Q: The target is peptide deformylase from the Patescibacteria group.

Target sequence: MAKNLTLVIDPDPRLRQHSNMVPLAVITDPKTQEFIDSMYKTMKSNNGVGLAAVQVGRLDKIIIVDTQDGPLALINAVIKKRSLFKEEGEEGCLSIPGVFGLVKRSKSVTVAAHDRTGQPTTFTAKGFFARVIQHEIDHTNGILFTDKTKKIISGETNYR

Starting binder: MTDEELAANLRVMEAVLAPYPKSIREQNAPQMLGAAEQAVREGLTLEQAKRLYRAWVRRNIKLG

A model of the two together, with the target as the first chain:
Amino acid sequence: MAKNLTLVIDPDPRLRQHSNMVPLAVITDPKTQEFIDSMYKTMKSNNGVGLAAVQVGRLDKIIIVDTQDGPLALINAVIKKRSLFKEEGEEGCLSIPGVFGLVKRSKSVTVAAHDRTGQPTTFTAKGFFARVIQHEIDHTNGILFTDKTKKIISGETNYR
Amino acid sequence: MTDEELAANLRVMEAVLAPYPKSIREQNAPQMLGAAEQAVREGLTLEQAKRLYRAWVRRNIKLG
């Protein structure tokens, strides 16, 4: 049964560790599937559009990204290609409450991963979707957005 | 508040939320409706309201 998992909050040292590859045979185990469902529930309950397993205390290369077709689990995800062009955008993180900043990310990335059914998948993500994927993959390498931000914005953007 | 003013603000809000997945848009719809109602009550221009909606979304919807 899926449940809300406890978020790991910076500066917890687990956030700085490299996550481990998930053996392909393990992906379809019922325990892995239940964990993925619990990650989905945790992401939604915290109003997030992405989540990495390390953020809920597991050092496994599993990320969740919300999409127009529902949440997508990507296991053992790597970026195979990055666009030359980058764009700056605001980011926040569930593991760093109350902080957001400007981060430059590639406008598009080609991702290779396995889906939750254990099948390989390759696709090109663009724009906001690419930003979320890059943010979540960074978590699997112990990298936080605050490492890459040029400017911390500690409040809402004022309108004018 | 007129229905016309609220409808215009809701169209602007829909445009701000367009990049986001349907599920997160639905999850945040009540708060965004409240923000649109407040923007109309405060007499914000649509440009002012749009900036407010963008700021709200960035603050309240997190990447990961």

How does this 64-residue minibinder sit?

A: Its tail, Lys62 to Gly64, makes backbone hydrogen bonds in a target pocket, where Leu63 packs against target Phe128, Val132 and His135. Helix 2 lies by target Asn47 and Asp66, and helix 3 reaches target Glu90 and Tyr159. Every structure and outcome here is computed, not measured.

Q: The first trial changes tyrosine 20 to glutamate, glutamine 27 to isoleucine, leucine 44 to valine and arginine 51 to leucine. Is that favourable?

A: No, it is predicted to be very unfavourable, with no reliable pose. Losing Tyr20's packing on target Phe128 and Gln27's hydrogen bonds to target Lys44 and Asn47 may contribute.

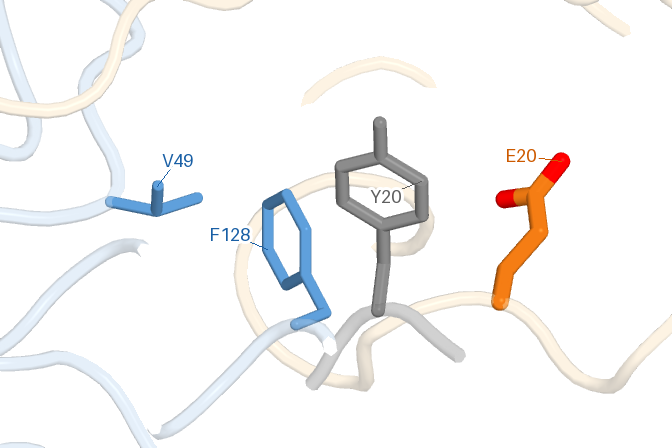
Tyrosine 20 to glutamate is overlaid on the parent pose near target Val49 and Phe128 (old side chain gray, new orange, target blue). These views use one predicted model apiece and draw its polar contacts as dashes; the text goes by what most predictions agree on, which may be fewer bonds.

Q: Should I expect lysine 22 to serine with glutamine 48 to methionine to boost binding?

A: No, expect little change. Position 22 bonds to target Gln68 through its backbone, which serine preserves, and Gln48 only brushed target Tyr159.

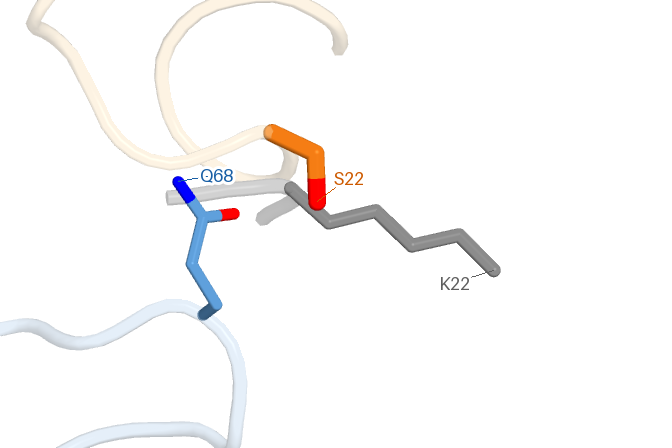
Lysine 22 to serine appears beside target Gln68.

Q: Is alanine 15 to lysine with alanine 18 to serine expected to weaken binding?

A: No, better binding is predicted, and this becomes the parent sequence. Neither new helix 1 residue steadily touches the target, so contacts don't explain the gain.

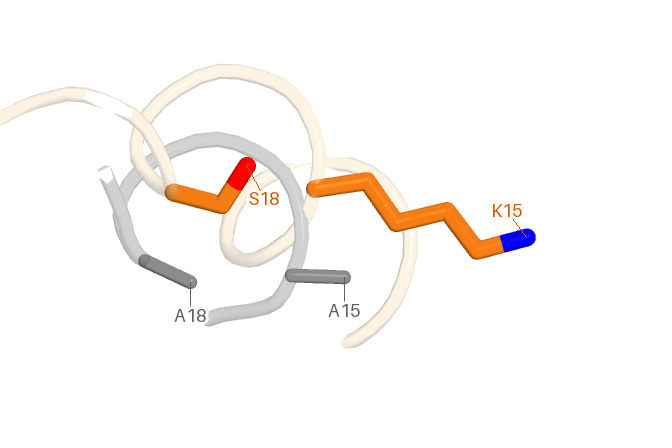
Alanine 15 to lysine and alanine 18 to serine have no target residue nearby.

Q: True or false: tyrosine 20 to isoleucine, lysine 22 to glutamate, glutamine 27 to tyrosine and glycine 64 to isoleucine strengthen predicted binding.

A: False; predicted binding falls sharply and the pose becomes uncertain. Gly64 bonded to target Gln55, Leu94, His135 and Glu136, where a branched side chain may not fit, though the other mutations could contribute.

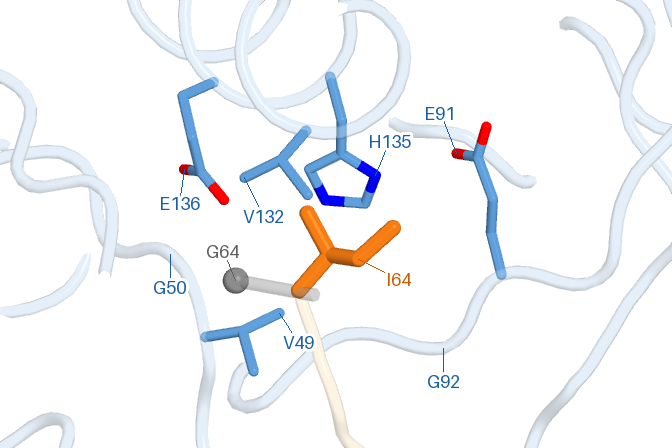
Glycine 64 to isoleucine appears among target Val49, His135 and Glu136.

Q: Is alanine 55 to glycine with isoleucine 61 to threonine favourable?

A: No, the prediction is far worse, without a dependable pose. Neither residue made much target contact. Glycine might loosen helix 3, or threonine might support the tail poorly.

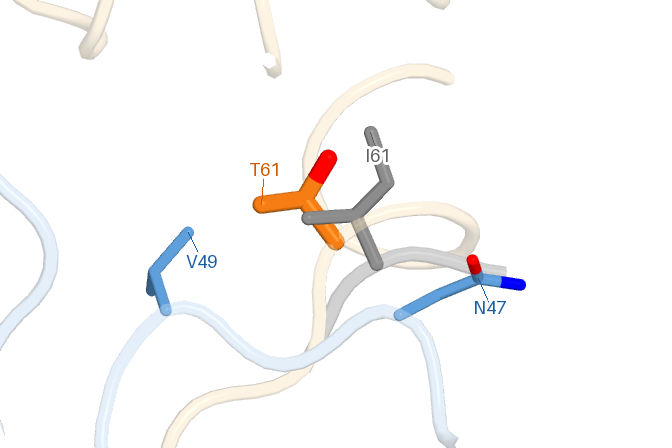
Isoleucine 61 to threonine appears beside target Asn47 and Val49.

Q: Should I expect arginine 25 to glutamate with glycine 64 to aspartate to boost binding?

A: No, expect a steep decline and no settled pose. Arg25 only grazed target Gln68, so the likelier problem is aspartate's bulk and negative charge near target Glu136.

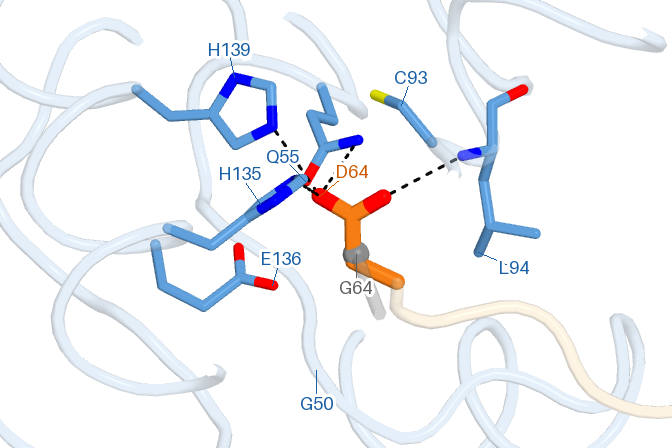
Glycine 64 to aspartate appears among target Gln55, His135 and Glu136.

Q: Is the variant with glutamine 27 to alanine and leucine 63 to serine predicted to bind less well?

A: Yes, much weaker binding is predicted, with the pose in doubt. Alanine cannot make Gln27's side-chain hydrogen bonds, and small, polar serine probably leaves Leu63's pocket unfilled.

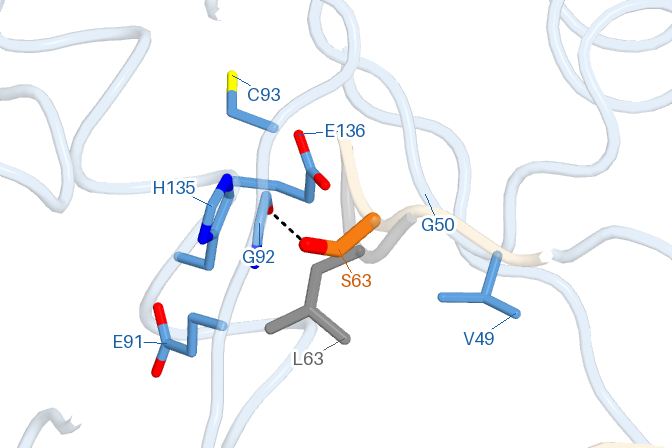
Leucine 63 to serine appears among target Val49, Glu91 and His135.

Q: True or false: isoleucine 24 to phenylalanine with arginine 59 to tryptophan strengthens predicted binding.

A: False; modelled binding is far weaker, with no convincing pose. Ile24 fitted against target Asn47 and Val49, while Arg59 skimmed target Phe100 and Glu156. Either new ring may be too bulky.

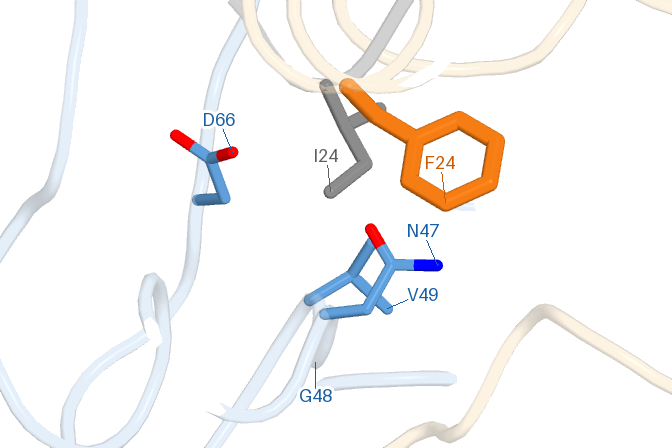
Isoleucine 24 to phenylalanine appears near target Asn47, Val49 and Asp66.

Q: Is arginine 59 to valine with isoleucine 61 to leucine favourable?

A: No, it is predicted to be strongly unfavourable. Both positions touch the target only lightly, but the tail's contacts shift: Lys62 leaves target Gly92 and Cys93, and Leu63's backbone trades target Gly50 for Leu94. These positions may help align the tail.

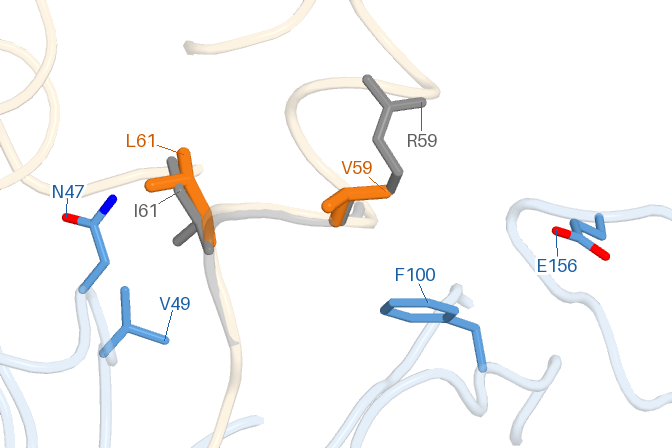
Arginine 59 to valine and isoleucine 61 to leucine appear with target Asn47, Val49, Phe100 and Glu156.

Q: Should I expect a boost from serine 23 to histidine, leucine 52 to tyrosine, arginine 59 to phenylalanine and glycine 64 to serine?

A: No, expect a large decline and an unreliable pose. Ser23's hydrogen bond to target Asp66 is at risk, and even serine may crowd position 64, but no single cause is isolated.

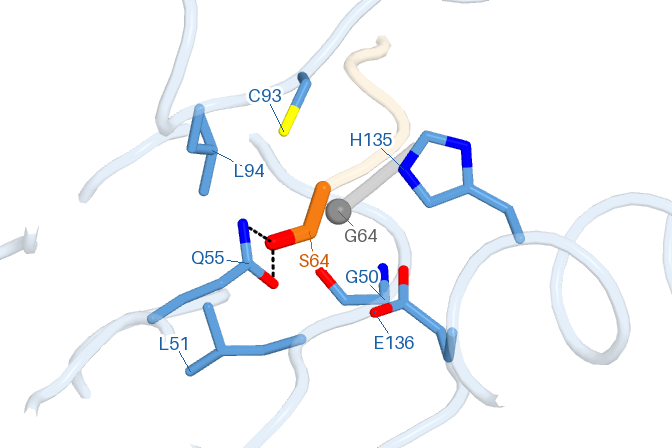
Glycine 64 to serine appears among target Gln55, Leu94 and Glu136.

Q: Is isoleucine 24 to glutamate with leucine 63 to methionine expected to weaken binding?

A: Yes, weaker binding is expected. Glu24 forms a salt bridge with target Lys44 but sits near the like charge of target Asp66. Met63 keeps leucine's packing, yet swaps backbone bonds to target Gly50 and Gly92 for one to Leu94. Either could be costly.

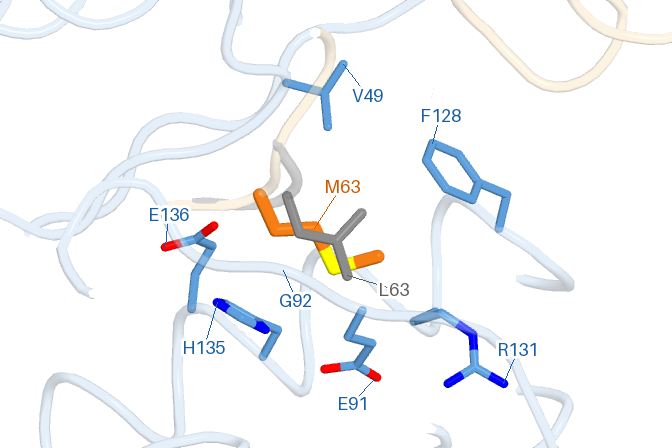
Leucine 63 to methionine appears among target Gly92, Phe128 and His135.

Q: True or false: glutamine 27 to arginine with methionine 32 to valine strengthens predicted binding.

A: False; predicted binding weakens. Arg27 gains a salt bridge to target Asp66 and a bond to target Gly48, but loses glutamine's hydrogen bonds to target Lys44 and Asn47, apparently a poor trade. Position 32 makes no steady contact.

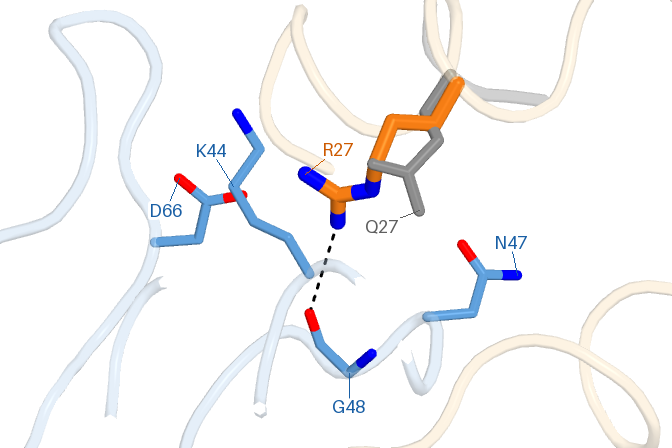
Glutamine 27 to arginine appears among target Lys44, Asn47, Gly48 and Asp66.

Q: Is arginine 58 to asparagine with asparagine 60 to serine favourable?

A: No, the prediction is much worse, with no trustworthy pose. Short, neutral asparagine cannot reproduce Arg58's salt bridge to target Glu90, and probably misses target Phe100 and Tyr159. Asn60 bonded to target Asn47 through its backbone, so serine's effect is less clear.

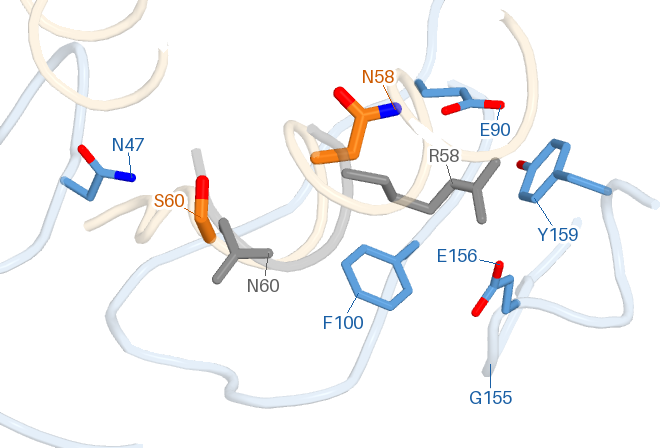
Arginine 58 to asparagine and asparagine 60 to serine are overlaid on the parent pose near target Asn47, Glu90 and Phe100.

Q: Should I expect methionine 32 to valine with alanine 55 to serine to boost binding?

A: No, expect no real change. Neither position steadily contacts the target before or after. Valine's tolerance here points to Arg27 as the earlier liability.

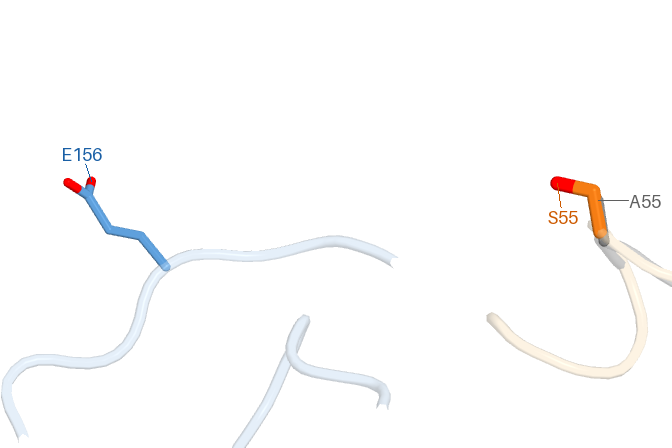
Alanine 55 to serine appears near target Glu156.

Q: Is the variant with serine 23 to tyrosine and glycine 64 to glutamate expected to bind less well?

A: Yes, far weaker binding is predicted, without a clear pose. Tyrosine may be too large for Ser23's place against target Asp66, and glutamate may crowd and repel target Glu136.

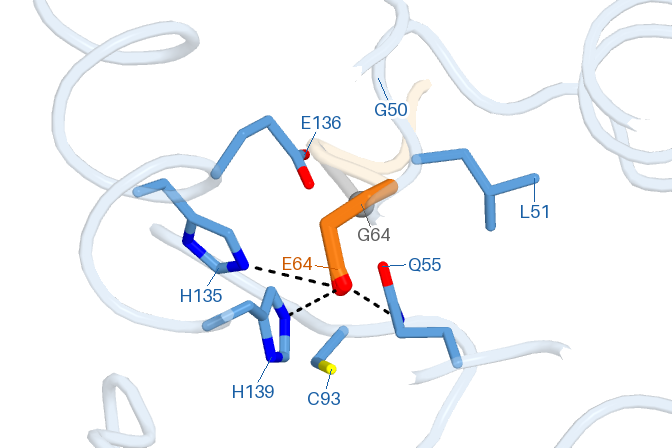
Glycine 64 to glutamate appears among target Gln55, His135 and Glu136.

Q: True or false: glycine 43 to aspartate with alanine 55 to serine strengthens predicted binding.

A: True, predicted binding improves, and both enter the parent sequence. Ser55 now hydrogen-bonds to target Gly155's backbone, while binder Gln38 and Glu42 engage target Tyr159. Asp43 makes no steady contact, but since Ser55 brought no gain alongside Val32, aspartate may help indirectly by shaping its loop.

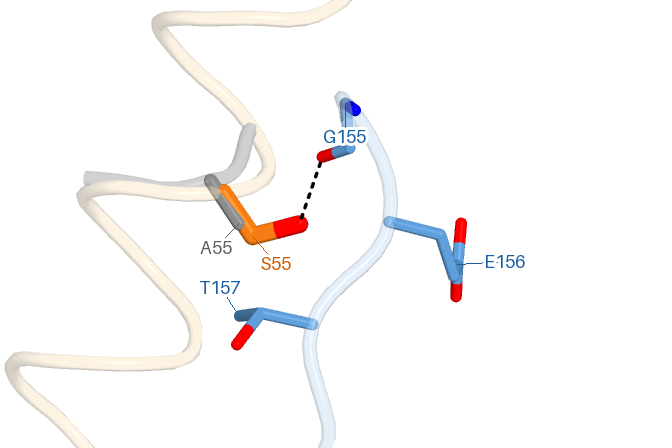
Alanine 55 to serine appears beside target Gly155, Glu156 and Thr157.

Q: Are alanine 7 to glutamate, methionine 32 to valine, alanine 35 to valine and tyrosine 53 to phenylalanine favourable?

A: Yes, they are predicted to be favourable together, giving a new parent sequence. None steadily touches the target, so contacts offer no explanation; better packing within the binder is one possibility.

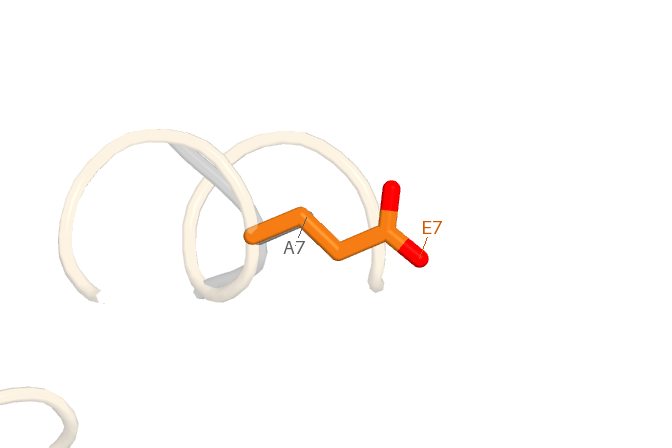
Alanine 7 to glutamate has no target residue nearby.

Q: Should I expect a boost from glutamine 48 to asparagine, isoleucine 61 to aspartate, lysine 62 to glutamate and glycine 64 to alanine?

A: No, expect a severe decline and no credible pose. Gln48 packed on target Tyr159 and Arg160, and Lys62 on target Leu94 and Phe100. Shortening both, while adding acidic residues and a methyl group to the tail, could disrupt either patch.

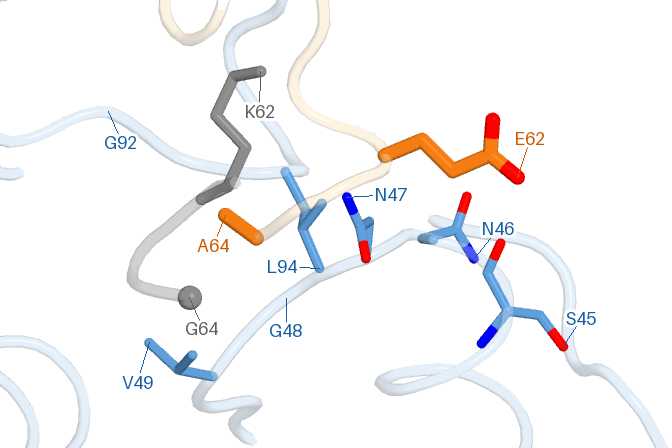
Lysine 62 to glutamate and glycine 64 to alanine are overlaid on the parent pose near target Asn47, Val49 and Leu94.

Q: Are glutamate 42 to aspartate, arginine 58 to threonine, isoleucine 61 to tyrosine and leucine 63 to glutamine expected to weaken binding?

A: Yes, much weaker binding is expected. Asp42 loses hold of target Tyr159 and Arg160, Thr58 lacks the salt bridge to target Glu90, and polar Gln63 no longer packs on target Phe128 or Arg131. Tyr61's added packing on target Asn47 and Val49 apparently cannot compensate.

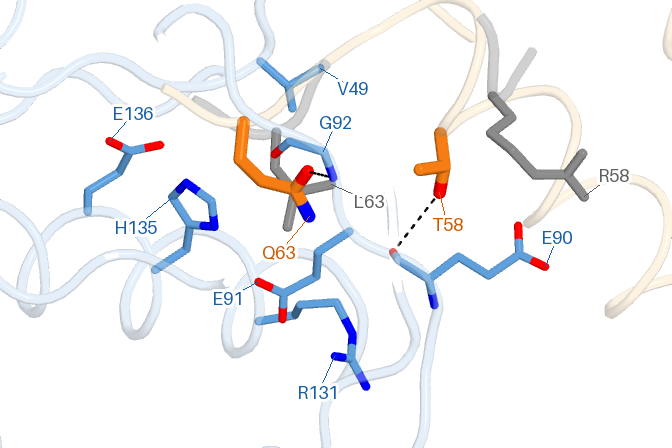
Leucine 63 to glutamine and arginine 58 to threonine appear with target Glu90, Arg131 and His135.

Q: Which design is best overall?

A: The one from trial 17, which also carries the mutations of trials 3 and 16. It is predicted to bind far better than the start, with a confidently modelled interface.

Final binder: MTDEELEANLRVMEKVLSPYPKSIREQNAPQVLGVAEQAVREDLTLEQAKRLFRSWVRRNIKLG

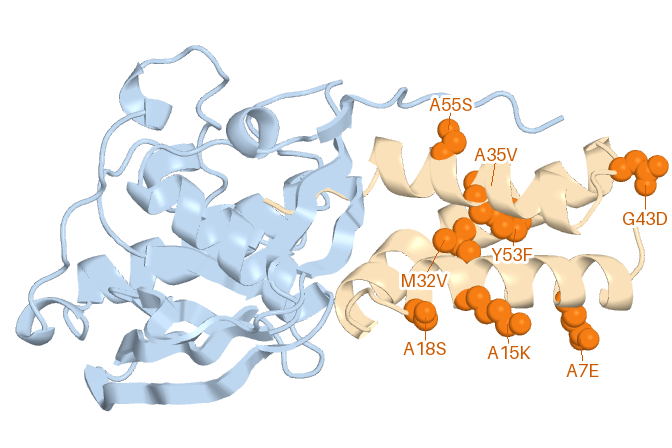
The final complex shows the target in pale blue, the binder in pale orange and mutated side chains as orange spheres.

Q: What does this target want from a binder?

A: The predictions favour a tail with long Lys62, hydrophobic Leu63 and Gly64, making backbone bonds in the pocket. Every variant replacing Gly64 fared far worse, though each carried other mutations.

On helix 2, they favour small, polar Ser23 against target Asp66, aliphatic Ile24 on target Val49, and Gln27 bonding to target Lys44 and Asn47. Elsewhere, they favour positively charged Arg58 at target Glu90, Ser55's hydroxyl at target Gly155, and Glu42 reaching target Tyr159 and Arg160.

They argue against side chains at 64, polar residues at 63, rings at 23 or 24, and replacing Arg59 or Ile61. The predicted gains all came from positions with little or no prior target contact, leaving the anchors intact.